# Substitutions in a nanobody against a ferredoxin-type domain

The surface this nanobody covers is made largely of loops, flanked by strands and helices, with exposed hydrophobic side chains lying among charged groups and accessible backbone. It belongs to a 4Fe-4S ferredoxin-type domain-containing protein from unclassified Candidatus Riflebacteria.

Target sequence: MHSRRYVNYRLGGGEWVPRFISSLDQKRCNQCCTCVQLCPASVFKRTVKGTVEPINRQDCIGCTVCERHCPAHAITCSAPAGEELPK

Starting nanobody: DVQLVESGGGLVQPGGSLRLSCAASGDISSIFVEGWYRQAPGKQRELVATIFVFGLTKYADSVKGRFTISRDNAKNTVYLQMNSLRPEDTAVYYCNAIRLDDDLPTYMYWGQGTLVTVSS

Predicted complex (target, then binder):
Amino acid sequence: MHSRRYVNYRLGGGEWVPRFISSLDQKRCNQCCTCVQLCPASVFKRTVKGTVEPINRQDCIGCTVCERHCPAHAITCSAPAGEELPK
Amino acid sequence: DVQLVESGGGLVQPGGSLRLSCAASGDISSIFVEGWYRQAPGKQRELVATIFVFGLTKYADSVKGRFTISRDNAKNTVYLQMNSLRPEDTAVYYCNAIRLDDDLPTYMYWGQGTLVTVSS
């Protein structure tokens, strides 16, 4: 059984399967902050250490904007099973 | 494709109010998130407010309690009601829509921007 957060809706009423933030590879990340700027749910923040981290991953809606727009290809989004994604 | 047209920007005194509108047209059935971003001179674009088709809204901390995002489904129009405006709210405001479809990649659509100037 899946939680109700696994299915999102479009304006036309269609359902879609979200792909949530799974990982951000710090070795690849160049701290450009594109994901901070663009995420519609404010999942990402630049920390006081200067690193970019998905500190609000519980707010992720699964849109994959961050993965698609990361120039360093540091971000991976994964399909949900509710319990399968590590934090 | 989706077209977004913003309106409602202008010059306003501190403490004043404006309402921005964003009319969406075209292949809008695949949109699931809409929102407003802004960019002040010399700064990076930042999220202001988001609205989801299921009604959830989110706001940047700097605008909570002053701005309200809303949606008129009959007109396919998203509004940003901006109250208690401050000079630091001065920016070009951009409407945004995110398309998701099983067969198509995620895409962000942007409007042309509407200027809001808050000045005494």

All structures and binding effects here are computed, and none has been tested experimentally. Residues are numbered sequentially along each chain, without an antibody numbering scheme.

## Trial 1: Lys58Phe

Binder Lys58, in CDR2, rests against target Ala41 and forms a salt bridge with Asp59. The binder bearing Lys58Phe is predicted to perform like the starting design, which is retained. The ring contacts target Ala41, Asp59 and Ile61, so added packing may offset the lost charge pair.

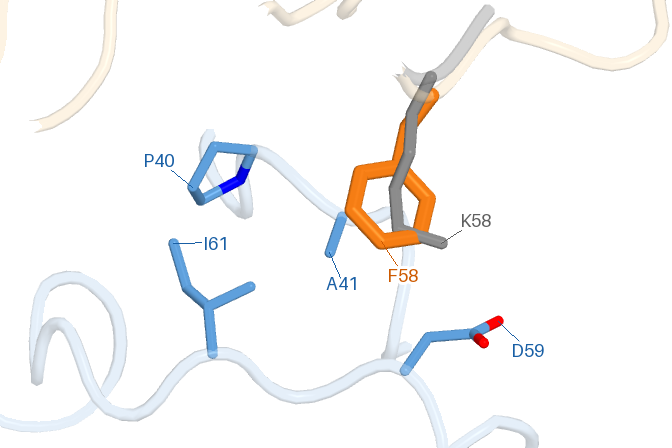
Lys58Phe with target Pro40, Ala41, Asp59 and Ile61, showing the old side chain in gray, the new in orange and target residues in blue. In every panel, a dashed line is a polar contact in that particular model; some don't hold up in repeat predictions, and the text doesn't count them.

## Trial 2: Phe52Tyr

Phe52Tyr adds a hydroxyl to a CDR2 ring lying against target Ile61. This binder is expected to bind about as strongly as the start and is not kept. Tyrosine preserves the contact, and its hydroxyl finds no target partner.

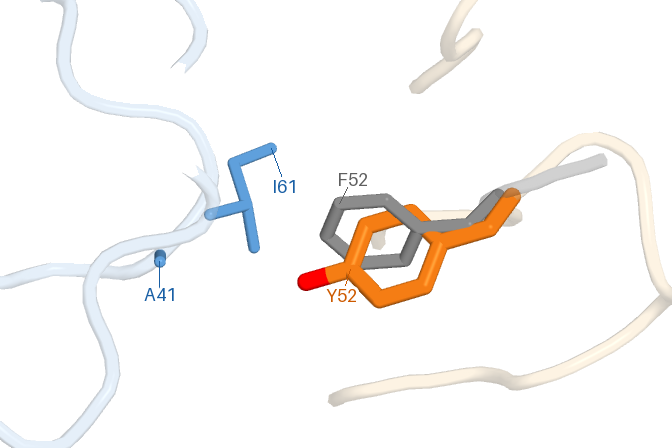
Phe52Tyr with target Ala41 and Ile61.

## Trial 3: Thr50Pro/Asp101Lys

Binder Thr50, in CDR2, touches target Pro40 and hydrogen-bonds to its backbone, while Asp101 in CDR3 only grazes target Arg10. The variant, set against the start, is modelled as a roughly equivalent binder and is not adopted. Pro50 keeps the packing without the hydrogen bond, suggesting that the bond is dispensable, and Lys101 remains peripheral.

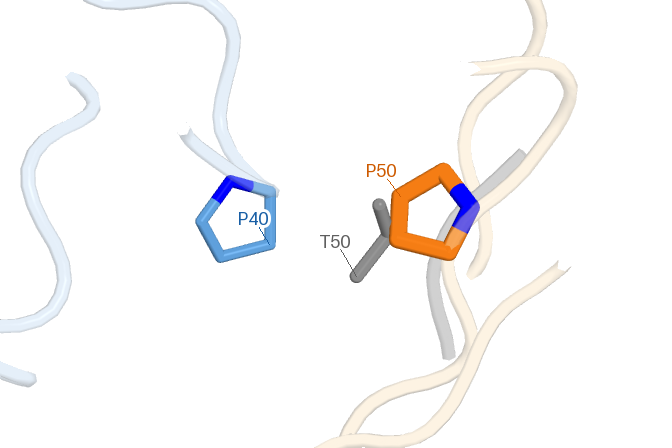
Thr50Pro with target Pro40.

## Trial 4: Ile98Val/Thr106Phe

In CDR3, Ile98 contacts target Pro40 and Val65. Binder Thr106 also meets Val65 and hydrogen-bonds to target Cys63, Thr64 and Arg68. The binder bearing both substitutions is predicted to underperform the start. Val98 hardly reaches Val65 and Phe106 holds no stable contact, so either loss could be responsible.

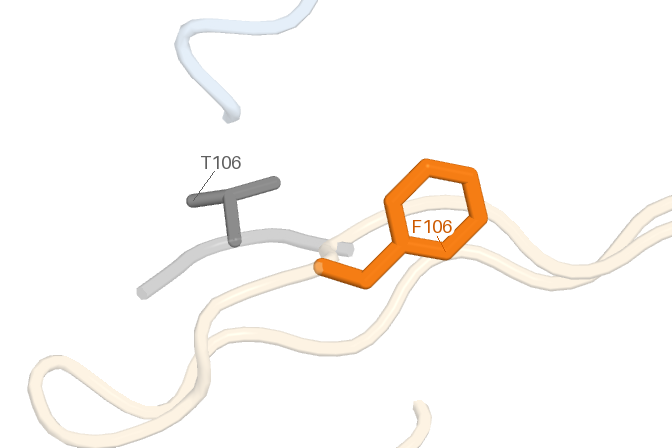
Thr106Phe, with the old binder laid onto the new pose and no target residue near enough to draw.

## Trial 5: Lys58Thr

Lys58Thr shortens the side chain that reaches target Ala41 and Asp59. This binder is expected to bind more weakly than the start. Threonine loses both contacts and merely brushes target Pro40. Since phenylalanine is tolerated, reach probably matters more here than charge.

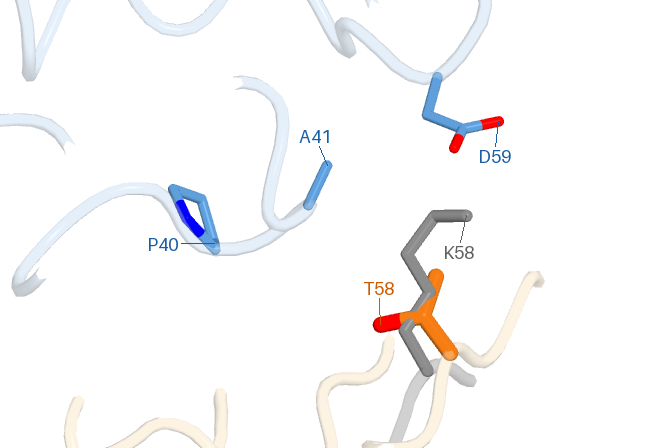
Lys58Thr with target Pro40, Ala41 and Asp59.

## Trial 6: Thr50Ile/Thr106Leu

Larger hydrophobic residues replace two hydrogen-bonding threonines, one beside target Pro40 and one beside Cys63 and Thr64. Set against the start, the variant is a far weaker binder in the prediction. No reliable pose emerges, so contacts cannot explain the result.

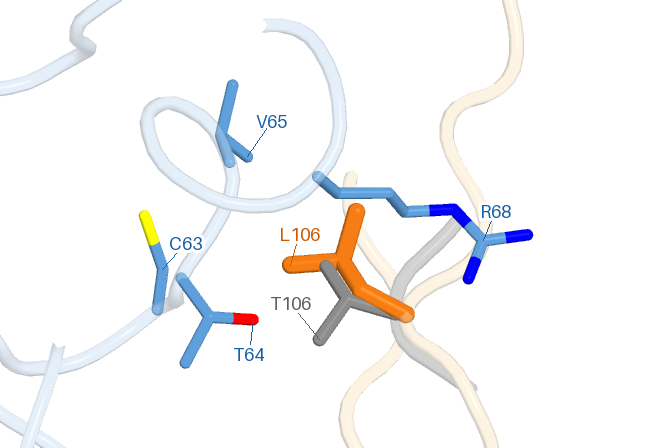
Thr106Leu laid onto the earlier design's pose, with target Cys63, Thr64, Val65 and Arg68.

## Trial 7: Phe52Ser/Met108Trp

Binder Phe52 covers target Ile61, and Met108 in CDR3 sits among target Leu38, Val65 and His69. The binder bearing this pair is predicted to fall far below the start. Its placement is uncertain. Serine may give up packing or tryptophan may crowd its site, but neither effect is isolated.

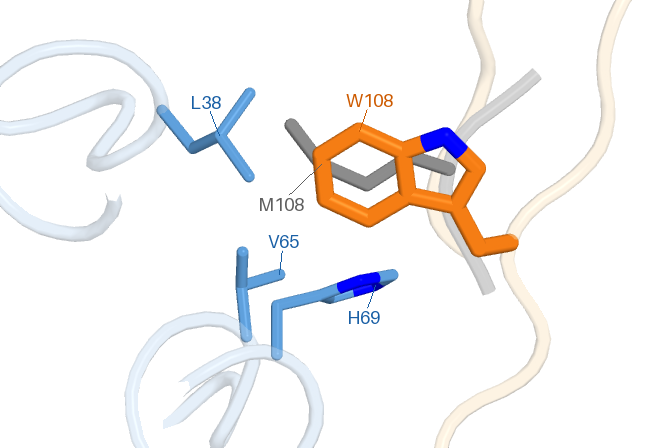
Met108Trp with target Leu38, Val65 and His69.

## Trial 8: Ile31Val/Thr50Leu

This pair trims CDR1 Ile31, which meets target Leu11 through packing and a backbone hydrogen bond, and enlarges binder Thr50 beside target Pro40. This binder is expected to bind far more weakly than the start. There is no dependable pose to interpret, although bulk at position 50 is a feature shared with trial 6.

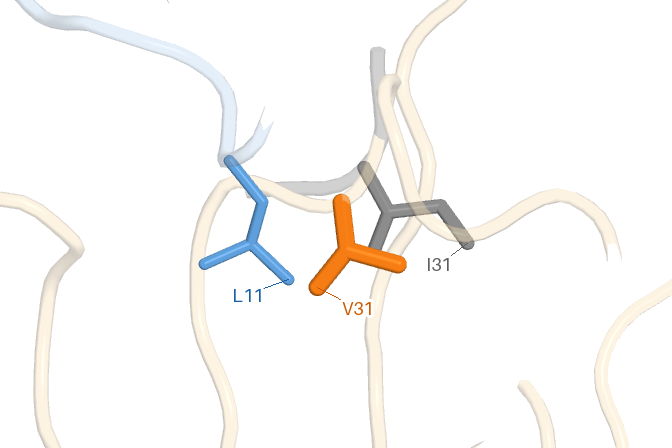
Ile31Val with target Leu11.

## Trial 9: Leu56Arg/Pro105Tyr

Leu56 in CDR2 has no lasting target contact, while Pro105 in CDR3 leans on target Arg68. Set against the start, the variant is a stronger predicted binder and becomes the best design so far. Arg56 also lacks a stable partner, and Tyr105 lies against Arg68. Aromatic rings pair well with arginine's flat, charged end, but the gain cannot be assigned to either substitution alone.

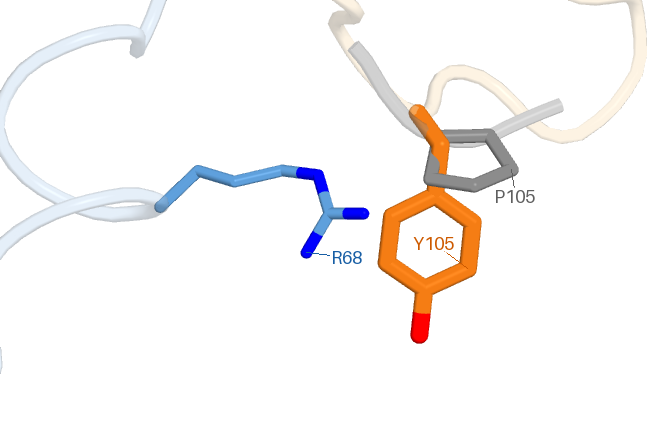
Pro105Tyr with target Arg68.

## Trial 10: Val53Ser/Met108Leu

Val53 in CDR2 contacts target Arg10 and Leu11, and binder Met108 contacts target Leu38, Val65 and His69. The binder bearing both substitutions is predicted to underperform the best design so far. Both positions keep those partners, and Ser53 adds a hydrogen bond to the backbone of target Tyr9. Contacts rearrange elsewhere, with binder Tyr37 losing its packing against target Leu38, but the cause is unclear.

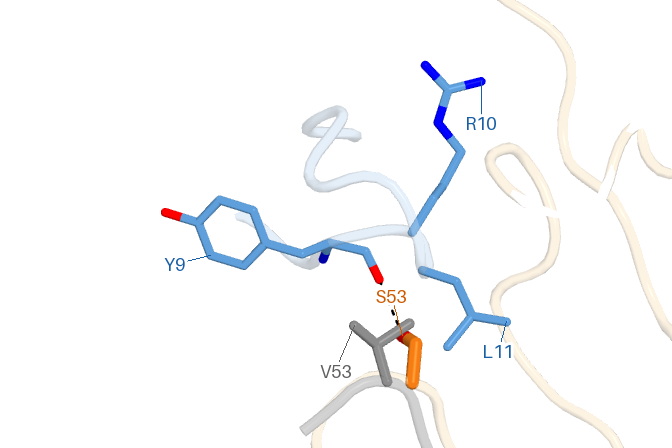
Val53Ser, from the paired substitution, with target Tyr9, Arg10 and Leu11.

## Trial 11: Val53Ser

Val53Ser alone now replaces the valine beside target Arg10 and Leu11. This binder is expected to bind more weakly than the best design so far. Serine again keeps both neighbors and bonds to the Tyr9 backbone. That bond may not repay the cost of stripping water from a hydroxyl and giving up hydrophobic surface.

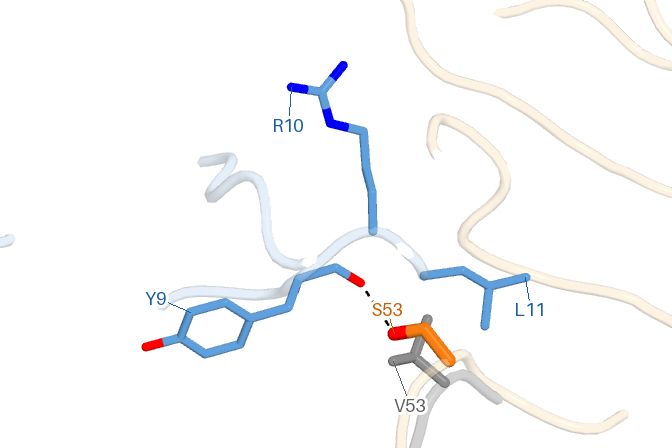
Val53Ser with target Tyr9, Arg10 and Leu11.

## Trial 12: Leu100Val

Leu100 in CDR3 touches target Trp16, and its backbone hydrogen-bonds to target Arg10. Set against the best design so far, the variant is modelled as a stronger binder and is carried forward. Valine keeps both interactions and also packs against Arg10, which gains a bond from the backbone of binder Asp101. The shorter side chain may let CDR3 settle closer, outweighing some lost CDR1 contacts.

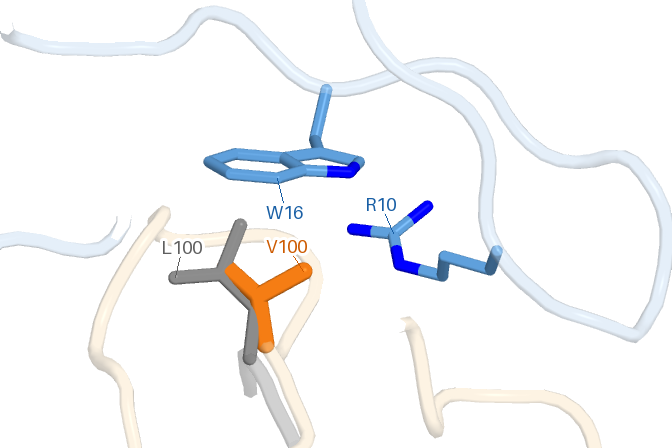
Leu100Val with target Arg10 and Trp16.

## Trial 13: Thr50Ile

Binder Thr50, packed against target Pro40 and bonded to its backbone, now changes alone. The binder bearing Thr50Ile is predicted to underperform the best design so far by a wide margin. Isoleucine still touches Pro40 but loses the bond, and other contacts with target Leu38, Arg10 and Trp16 disappear. Because compact proline is tolerated without that bond in trial 3, bulk is the likelier problem.

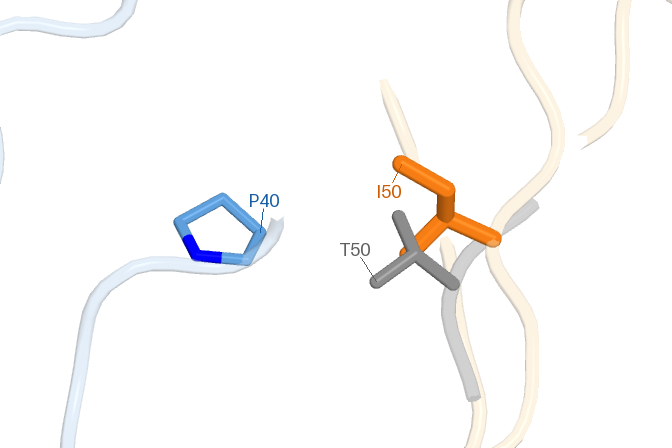
Thr50Ile with target Pro40.

## Trial 14: Thr106Pro

Thr106Pro replaces the residue that hydrogen-bonds to target Cys63, Thr64 and Arg68. This binder is expected to bind far more weakly than the best design so far. Proline instead meets target Leu38 and Val65, the pose shifts, and CDR1 loses backbone bonds to target Leu11 and Gly12. In this sequence, threonine's bonds may help hold the binder in register.

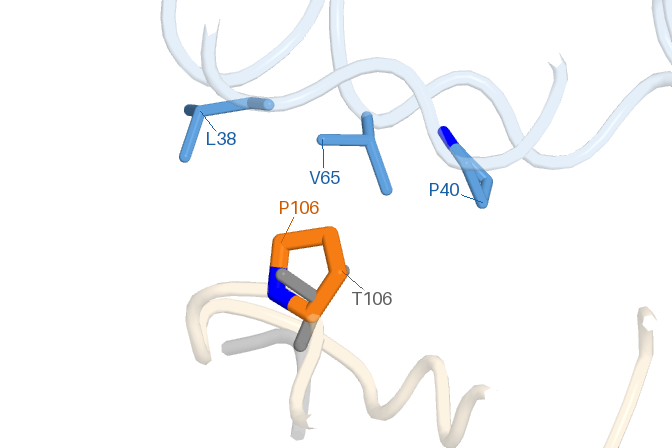
Thr106Pro, with the old binder laid onto the new pose, beside target Leu38, Pro40 and Val65.

## Trial 15: Val100Asn/Thr106Pro

Binder Val100 lies against target Arg10 and Trp16, while binder Thr106 bonds to target Cys63, Thr64 and Arg68. Set against the best design so far, the double variant is a stronger predicted binder, and both substitutions are kept.

Asn100 retains the Trp16 contact and the backbone bond to Arg10, and adds a side-chain hydrogen bond to that arginine. Pro106 rests against target Val65 and Arg68. Only Asn100 distinguishes this variant from trial 14, so its extra bond may anchor CDR3 in a position where proline fits. Its effect without proline is untested.

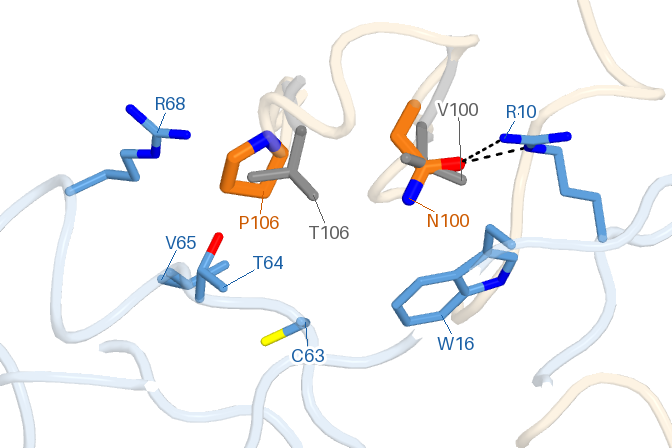
Val100Asn/Thr106Pro with target Arg10, Trp16, Cys63, Thr64, Val65 and Arg68.

## Trial 16: Phe54Thr/Met108Tyr

Phe54 in CDR2 contacts target Tyr9, and binder Met108 spans target Leu38, Val65 and His69. The binder bearing this pair is predicted to underperform the best design so far. Thr54 has no stable contact, and Tyr108 bonds to the Leu38 backbone but leaves His69. Binder Tyr37 and Trp110 also stop packing against Leu38, so lost packing plausibly outweighs the new bond.

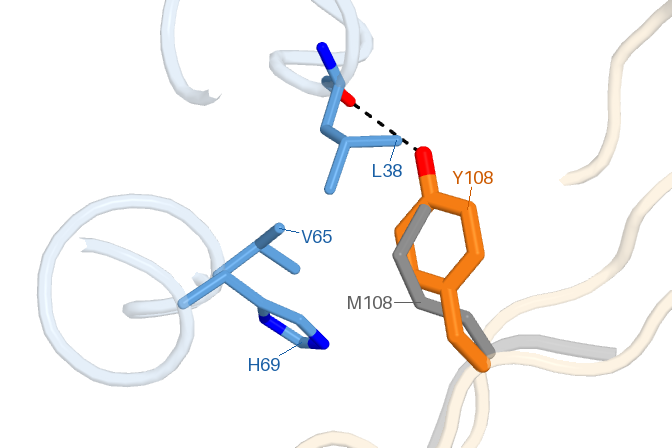
Met108Tyr with target Leu38, Val65 and His69.

## The resulting design

The overall best comes from trial 15 and carries Leu56Arg/Leu100Asn/Pro105Tyr/Thr106Pro relative to the start. It is predicted to bind far better than the starting nanobody, with a confidently modelled interface.

Final sequence: DVQLVESGGGLVQPGGSLRLSCAASGDISSIFVEGWYRQAPGKQRELVATIFVFGRTKYADSVKGRFTISRDNAKNTVYLQMNSLRPEDTAVYYCNAIRNDDDLYPYMYWGQGTLVTVSS

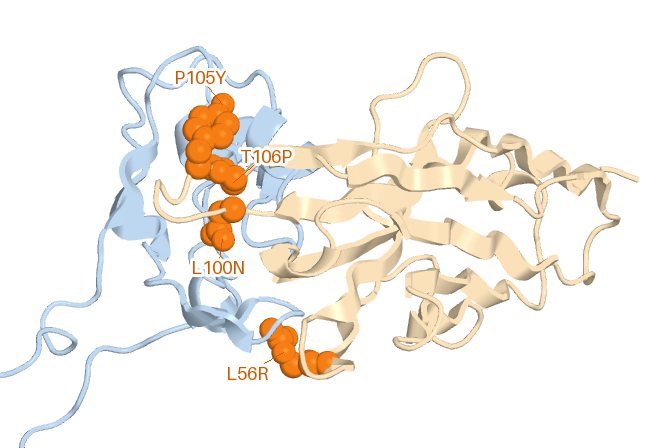
The final complex, with the target in pale blue, the binder in pale orange and side chains that differ from the start as orange spheres.

## What this target wants from a binder

The predictions favor broad hydrophobic coverage supported by backbone hydrogen bonds. Binder Phe32 and Phe52 cover target Ile61, binder Ile98 bridges target Pro40 and Val65, and framework Tyr37 and Trp110 meet target Leu38. The CDR1 backbone pairs with target Leu11 and Gly12.

In CDR3, they favor Asn100 bonding to target Arg10, together with Pro106 against target Val65 and Arg68. Aromatic Tyr105 also appears to suit Arg68, though its benefit is seen only alongside Arg56. Flexible methionine remains the safest choice at binder position 108, where every alternative is tested as part of a pair.

In CDR2, they favor a compact residue at 50, an aromatic ring at 52, hydrophobic valine over serine at 53, and a side chain at 58 long enough to reach target Ala41 and Asp59. They argue against bulk at 50, against proline at 106 with valine at 100, and against trading established packing for an isolated hydrogen bond.